The target is a response regulator receiver protein from Alphaproteobacteria. The site joins its N-terminal stretch to a helical surface and the loop that follows, presenting a mix of hydrophobic, polar and charged side chains.

Target sequence: MIASPVFPDLSALVIDESLYNSRIVRDMLMRTGIRRVQEAPDGAEGLSVLVEGRPDLIILDWDLGILTGEEVIRLVRDVGTSPAPSTPMILMMAQPRKDRVERAMRLGVNEVIAKPFSPKTLWSRLDEVINRPRPYTRAKGMLTPQPRATPQTALLA

The binder is a nanobody, which starts as: QVQLVESGGGLVQPGGSLRLSCAASGFTLSDYSLYWVRQAPGKGPEWLSHMAVNGITIKYTDSVKGRFTISRDNAKNTLYLQMNSLKPDDTAVYYCVANTLRDGPTAYWGQGTQVTVSS

Folding the sequences together gives this model.
């Protein structure tokens, strides 16, 4: 019997200006068996990796410079210009108030995680985007995931 | 008490077909993400297909696209792999896997069923 990772064929992109946090998130991902993890220190480099690498999922920080987290989300979801507008996105947010979380969800992120977070919290959000994917709705040139049918265990800091 | 049992393997000629079954007991398959994995002698594991919990979002590795079909019968709590146009390179032990990350990384594996494609 093979002791193999849960998601051996997936690739992920981590966009976070903190190299320390980016490394921690990468290590959490690799413990699930995700071997191909690219890291980008800002939104511009992150979008370049999206175009060239076509990752299966993106984990990004809300608080990015050069391009803000909001700007990155909009660019990913734009059907007219994005190469992969339905790529799952998990957003890391330092001070997640209800209004900020709701805004991020309307922009088209799939899940939001409060920083700091444990591996168990990240794994739960990965379960939602990988194992329980939601269909997307297209409106005004943007793709957004449909609302969850069940109550979410999203961050409540 | 959790168990996955594969069946339906055997010897088949090139070009032939087989349907593998994976019966689950002790848990509900439709609560889990489901995979078929194979391992040929001297090779690492190859993850062939993924079915998300919704039973609709399905992916295949390139080597089996168009030839293999994953499906699930919720009433029988059973996962299937229909294999058509079999080739000698498909010779391997085939495993079904049910996994979740919800309670930490957890994967249930069957014992495997041997498929041999030979003239």
């Amino acid at each position: 019997m093979i002791a193999s990772p849960v998601f051996p064929d997936l690739s992920a992109l981590v966009i976070d200006e903190s190299l320390y946090n980016s490394r921690i998130v990468r290590d959490m991902l690799m413990r699930t068996g995700i071997r191909r993890v690219q890291e980008a220190p800002d939104g511009a480099e992150g979008l370049s990796v999206l175009v060239e690498g076509r990752p299966d999922l993106i984990i990004l920080d809300w608080d990015l410079g050069i391009l803000t987290g909001e700007e990155v989300i909009r660019l990913v979801r734009d059907v007219g210009t994005s190469p992969a507008p339905s790529t799952p996105m998990i957003l890391m947010m330092a001070q997640p108030r209800k209004d900020r979380v709701e805004r991020a969800m309307r922009l088209g992120v799939n899940e939001v995680i409060a920083k700091p977070f444990s591996p168990k919290t990240l794994w739960s959000r990965l379960d939602e985007v990988i194992n329980r994917p939601r269909p997307y709705t297209r409106a005004k040139g943007m793709l957004t995931p449909q609302p969850r049918a069940t109550p979410q265990t999203a961050l409540l800091a | 008490q959790v168990q996955l049992v594969e069946s339906g393997g055997g010897l088949v000629q090139p070009g032939g077909s087989l349907r593998l079954s994976c019966a689950a007991s002790g848990f509900t398959l439709s609560d889990y993400s489901l995979y078929w994995v194979r391992q040929a002698p001297g090779k690492g594991p190859e993850w062939l297909s993924h079915m998300a919990v919704n039973g609709i979002t399905i992916k295949y590795t390139d080597s089996v696209k168009g030839r293999f079909t994953i499906s699930r019968d919720n009433a029988k709590n059973t996962l299937y792999l229909q294999m058509n146009s079999l080739k000698p390179d498909d010779t391997a032990v085939y495993y079904c896997v049910a996994n979740t990350l919800r309670d930490g990384p957890t994967a249930y594996w069957g014992q495997g069923t041997q498929v041999t494609v030979s003239s």

All structures here are computed models, and the binding outcomes are predictions drawn from them, with nothing measured. Numbering runs sequentially along each chain, without an antibody scheme. Each step makes substitutions in the reference, meaning the best binder so far, and is judged against it.

Basically, D31W, V53Y and L101H push predicted binding sharply downward. No reliable complex emerges, so there are no new contacts to inspect. In the reference, CDR1's Asp31 and CDR2's Val53 make backbone hydrogen bonds to target Arg132 and Asn131, respectively. CDR3's Leu101 nestles among target Phe7, Thr32, Trp123, Leu126 and Asp127. A polar histidine may suit that largely hydrophobic pocket poorly, though the two bulky additions could also be responsible.

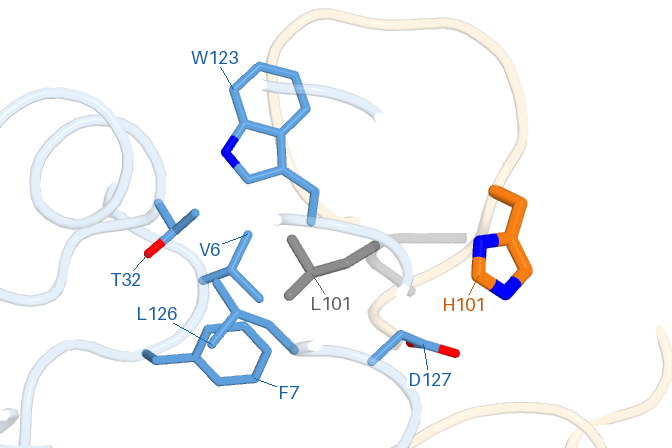
L101H overlaid on the reference pose near target Phe7, Trp123 and Leu126, with the old side chain gray, the new one orange and target residues blue. These views use one predicted model apiece and draw its polar contacts as dashes; the description keeps to bonds found in a majority of the models.

Here is the call for Y35P and P105R: predicted binding is far down. The binder's Tyr35 only grazes the target, while Pro105 in CDR3 rests against target Trp123. The variant has no trustworthy placement, perhaps because a new proline strains the nanobody's fold while losing the old one loosens CDR3.

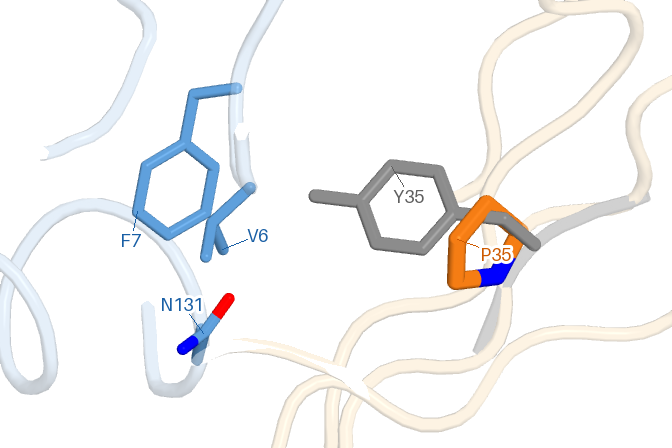
Y35P overlaid on the reference pose near target Val6, Phe7 and Asn131.

Modelled binding with D31L and A52H worsens greatly, and the docking becomes uncertain. CDR2's small Ala52 lies against target Pro133, where a histidine ring may not fit. Leucine also removes the binder's negative charge near target Arg132.

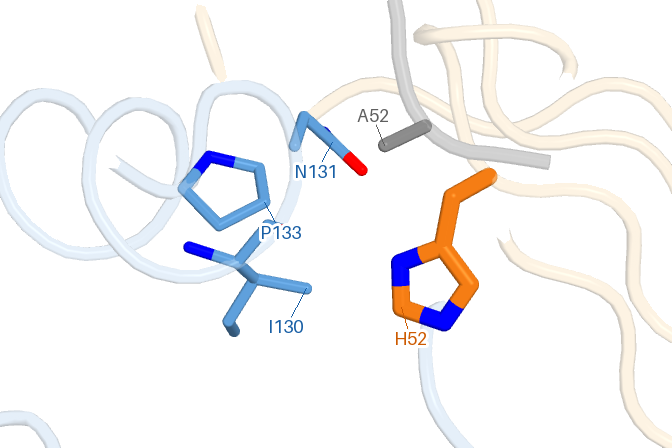
A52H beside target Ile130, Asn131 and Pro133.

Introduce N99A and L101I and what you get is a steep predicted decline, with no dependable complex. Alanine gives up the side chain of CDR3's Asn99, which hydrogen-bonds to the backbone of target Val6. Isoleucine is as greasy as leucine but branches closer to the backbone, so it may fill the pocket by target Trp123 differently.

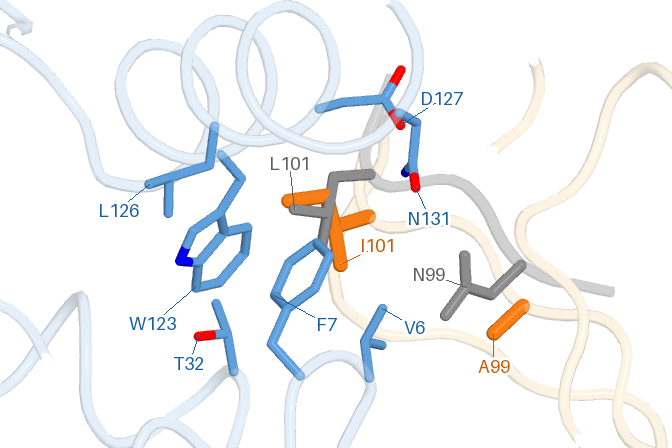
L101I and N99A with target Val6, Phe7, Trp123 and Asn131.

Owing to S33L and A52L, the modelled complex weakens severely and loses any clear arrangement. CDR1's Ser33 hydrogen-bonds to target Asn131, and the binder's Ala52 sits nearby at target Pro133. Two leucines plausibly crowd a surface that small residues approach closely.

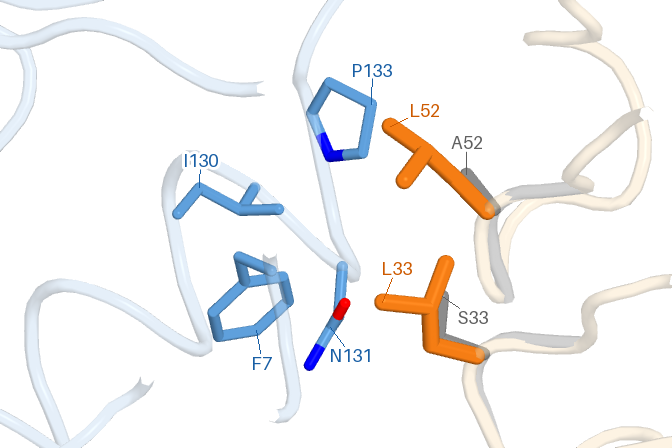
A52L and S33L overlaid on the reference pose near target Ile130, Asn131 and Pro133.

Basically, V53I, T100S and P105E send expected binding a long way down, leaving the binder without a settled position. The first two are mild changes, to a residue touching target Asn131 and Arg132 and to one hydrogen-bonded to target Asp127. The third is more drastic, trading a rigid ring against target Trp123 for a flexible acid, which makes it a reasonable suspect.

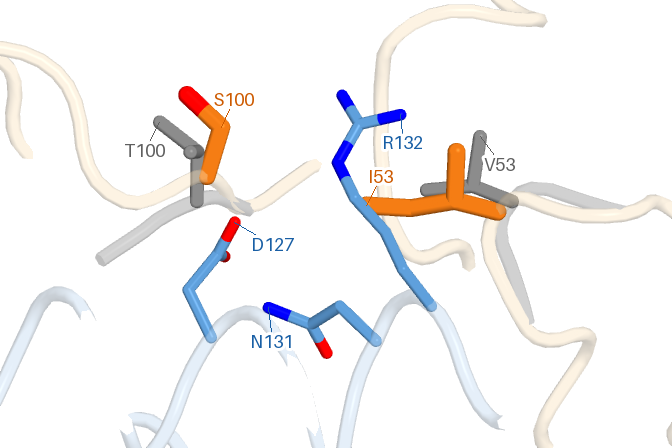
V53I and T100S overlaid on the reference pose near target Asp127, Asn131 and Arg132.

For N54R and T100E, the prediction is much weaker binding, with no credible geometry. CDR2's Asn54 merely skims target Pro133, but CDR3's Thr100 hydrogen-bonds to target Asp127. Glutamate there would put one acid next to another, and repulsion is a possible explanation.

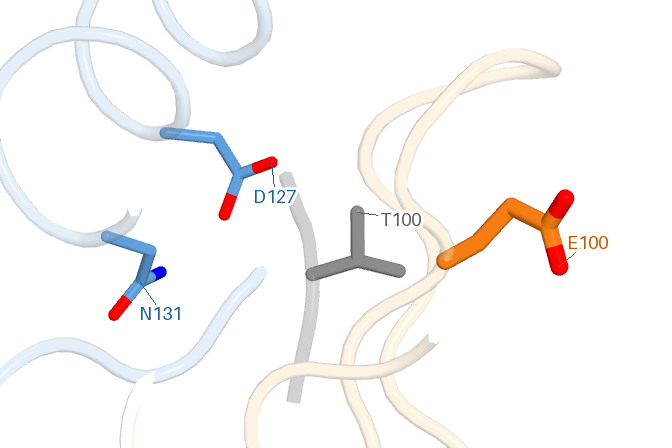
T100E beside target Asp127 and Asn131.

Predicted binding with L101F and D103E improves, and this design becomes the reference. The binder's Phe101 keeps leucine's pocket contacts and its backbone hydrogen bond to target Asp127, and it also reaches target Ile130. The pose shifts: binder Tyr35 meets target Pro8, and binder Asn99 now touches target Phe7 and hydrogen-bonds to target Asn131. CDR3 position 103 has no lasting contact before or after, so better pocket filling is the likelier cause, although the pair is not separated.

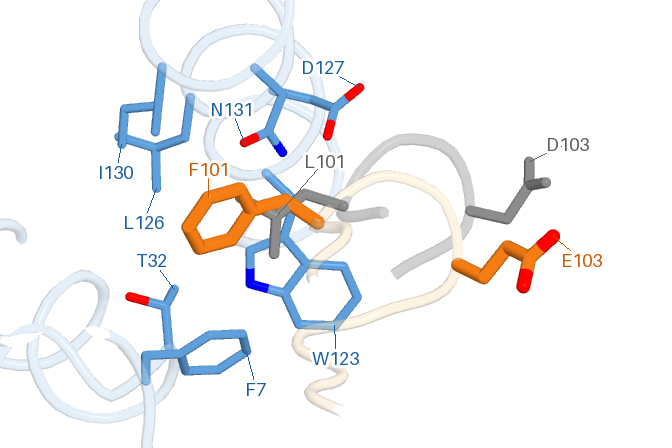
L101F and D103E with target Phe7, Trp123, Leu126 and Ile130.

Introduce N99W and R102E and predicted binding falls steeply, with no convincing complex. Tryptophan is a lot to fit where the binder's Asn99 sits between target Phe7 and Asn131. CDR3's Arg102 forms salt bridges with target Asp127 and Glu128, so reversing its charge probably turns attraction into repulsion.

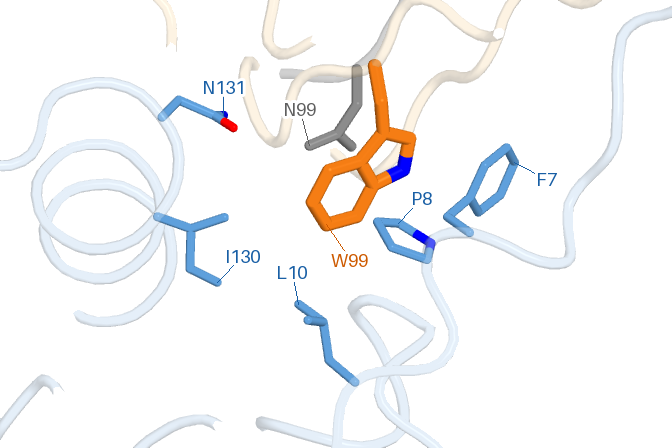
N99W among target Phe7, Pro8, Ile130 and Asn131.

Owing to Y35I, T57M and Y108A, the modelled complex weakens. Binder position 35 trades target Pro8 for Phe7, and CDR2's Met57 adds target Pro135 to its contact with Pro133. In CDR3, Ala108 loses the tyrosine's contact with target Ala3, and neighboring Ala107 loses its backbone hydrogen bond to target Ser4. The longer reach of CDR2 apparently cannot repay a looser hold on the target's N-terminus.

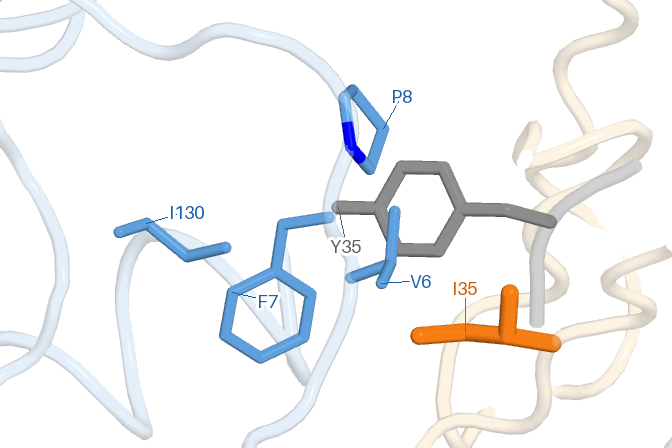
Y35I near target Val6, Phe7, Pro8 and Ile130.

Basically, F101R and T106F drive computed binding far lower, and no firm docking remains. Arginine replaces the binder's pocket-filling ring with a charge that is costly to bury, even with target Asp127 nearby. CDR3's Thr106 only brushes target Phe7, and the effect of a ring there is unclear.

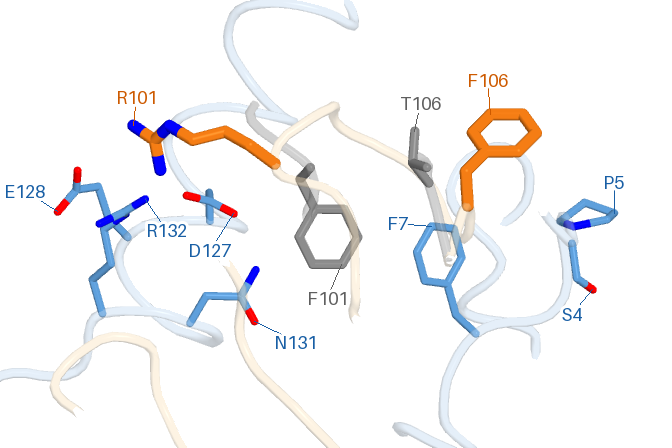
F101R and T106F overlaid on the reference pose near target Phe7, Asp127 and Glu128.

Here is the call for N99G and A107V: expected binding is sharply down, with the pose unresolved. Glycine removes the binder side chain that touches target Phe7 and Asn131. The binder's Ala107 also touches Phe7 while pairing its backbone with target Ser4, an arrangement that a branched valine might disturb.

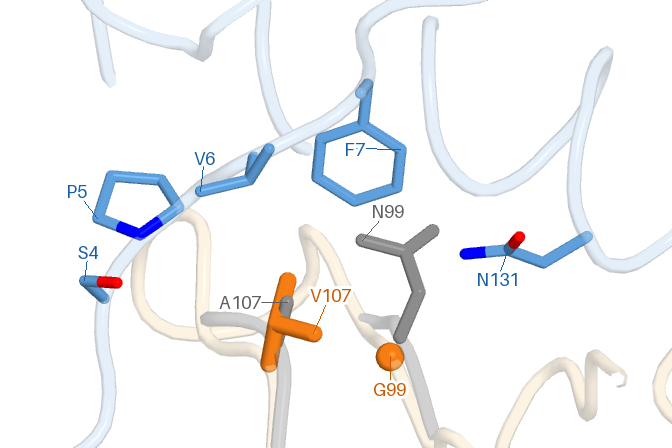
A107V and N99G with target Ser4, Phe7 and Asn131.

Modelled binding with N99R and R102N gets much worse, and the binder's placement is doubtful. The arginine effectively moves along CDR3, away from the salt bridges with target Asp127 and Glu128 and into a spot beside hydrophobic target Phe7. The net charge is unchanged, which suggests that where the charge sits matters.

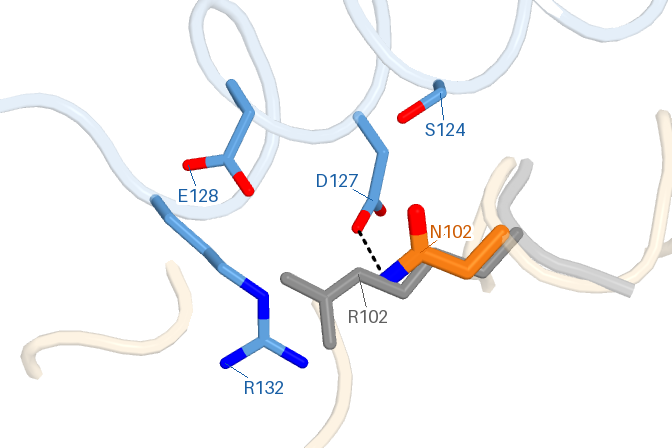
R102N near target Asp127, Glu128 and Arg132.

Introduce Y35W and P105V and the prediction is a large decline, without a well-defined complex. The binder's Tyr35 lies against target Pro8, and its Pro105 now touches target Thr32 as well as Trp123. Tryptophan may be too large, and valine, though hydrophobic, lacks proline's constraint on the loop.

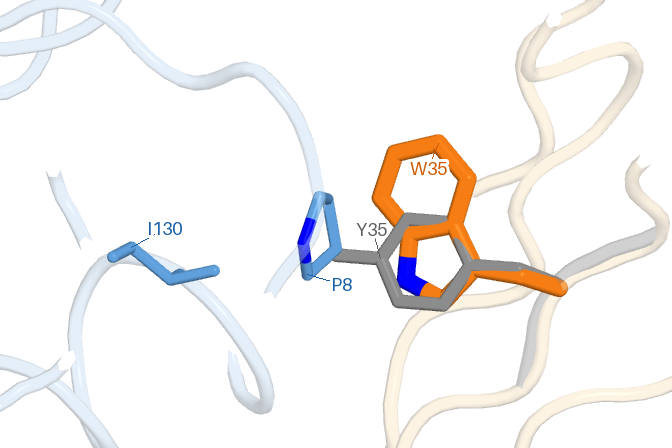
Y35W overlaid on the reference pose near target Pro8 and Ile130.

Owing to V53A and N99A, predicted binding weakens. The binder's Ala53 stays with target Asn131 but lets go of Arg132, while its Ala99 keeps target Phe7 and loses the hydrogen bond to Asn131. The pose shifts, giving binder Asp31 a salt bridge to target Arg132 and bringing binder Ser33 and Tyr35 to Phe7. However, binder Ser33, Trp47 and Ala52 lose their packing with target Asn131, Phe7 and Pro133, respectively. The smaller side chains seem to leave a poorer overall fit.

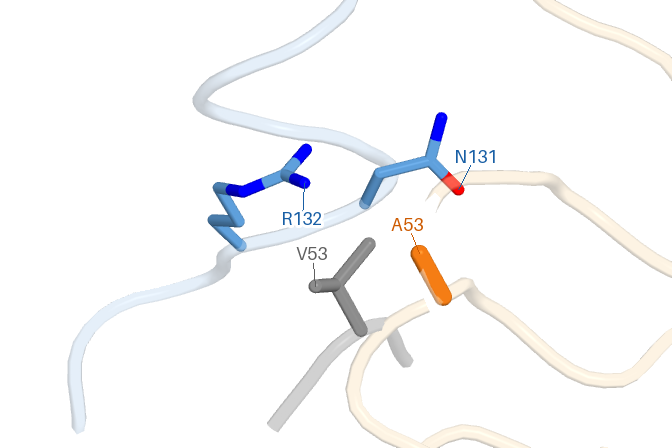
V53A beside target Asn131 and Arg132.

Basically, Y35F and A107L push predicted binding a long way downward. The binder's Phe35 no longer holds target Pro8. Its Leu107 spreads over target Pro5, Val6 and Phe7, and framework Trp109 gains target Ile2, but the backbone hydrogen bond to target Ser4 is gone. The added hydrophobic contact appears to be a poor trade for those losses.

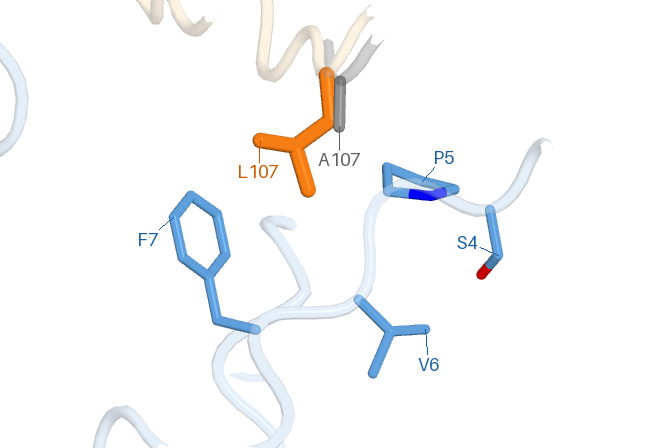
A107L alongside target Ser4, Pro5, Val6 and Phe7.

Here is the call for S33G and F101Y: predicted binding is up, and both carry into the new reference. The binder's Tyr101 keeps the pocket contacts apart from target Phe7. Gly33 gives up serine's hydrogen bond to target Asn131, but CDR2's His50 and the backbone of binder Asn99 each form one to that residue. Glycine may make room for this rearrangement. Binder Asn99 also loses Phe7 and Ala107 loses its bond to target Ser4, so the contacts only partly explain the gain.

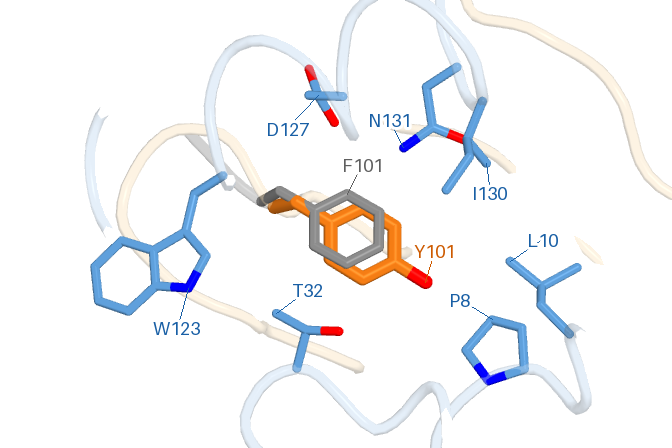
F101Y with target Thr32, Trp123, Asp127 and Ile130.

Modelled binding with A52T, N99V and G104V improves, and all three are kept. The binder's Thr52 touches target Asn131 as well as Pro133. Val99 loses a side-chain hydrogen bond to Asn131 but keeps the backbone one, and adds target Phe7 to its contact with Pro8. CDR3's Val104, like the glycine before it, only skims target Trp123. Binder His50 gains target Ile130, Tyr101 regains Phe7 and Ala107 pairs with Ser4 again, while Thr57 loses Pro133 and Thr100 loses its bond to Asp127. Modest, branched side chains at 52 and 99 plausibly fill space without crowding it.

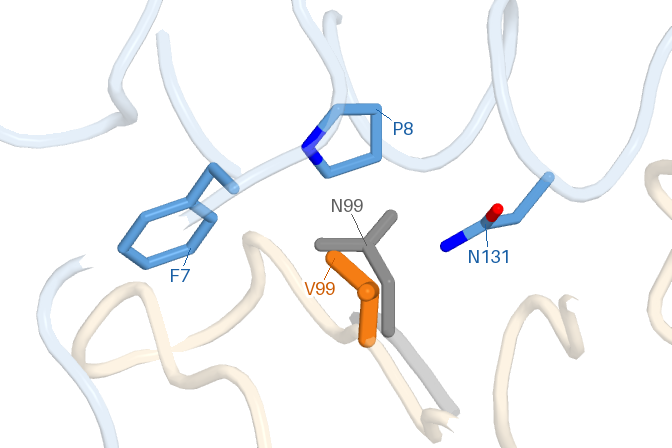
N99V beside target Phe7, Pro8 and Asn131.

That design is the best overall, with a confidently modelled interface and far better predicted binding than the start. It carries S33G, A52T, N99V, L101Y, D103E and G104V: QVQLVESGGGLVQPGGSLRLSCAASGFTLSDYGLYWVRQAPGKGPEWLSHMTVNGITIKYTDSVKGRFTISRDNAKNTLYLQMNSLKPDDTAVYYCVAVTYREVPTAYWGQGTQVTVSS

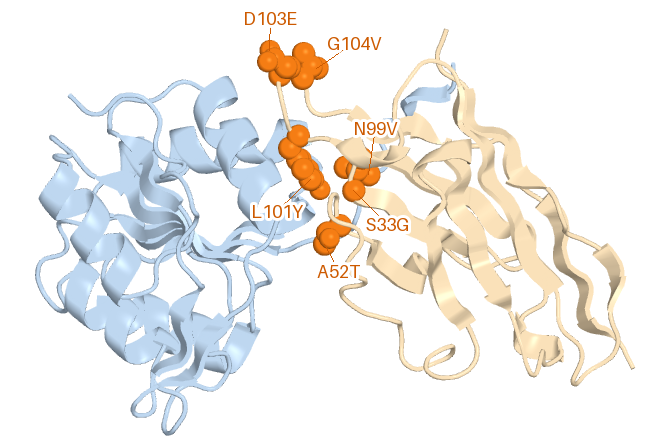
The whole final complex, with the target pale blue, the binder pale orange and side chains that differ from the start as orange spheres.

Every step changes several residues, so preferences at single positions remain inferences. The predictions favor a binder whose CDR3 places phenylalanine or tyrosine at 101, in the pocket lined by target Phe7, Thr32, Leu126 and Ile130. Histidine, isoleucine and arginine there appear only in losing designs. Around that ring, they favor a compact hydrophobic residue at 99 against target Phe7 and Pro8, and proline at 105 against target Trp123. Binder Arg102 complements target Asp127 and Glu128, and in the final model binder Glu103 pairs with target Lys120.

Along target Asn131 to Pro133, the models prefer a close fit from binder Gly33, His50, Thr52 and Val53. At the target's N-terminus, they favor keeping binder Tyr35 and Trp47 against Pro8, a small Ala107 paired with Ser4, and Tyr108 and Trp109 along the neighboring residues. The changes they suggest avoiding are bulky side chains at binder positions 33, 52, 99 and 107, acids at 100 or 102, and replacements for Tyr35 or Pro105.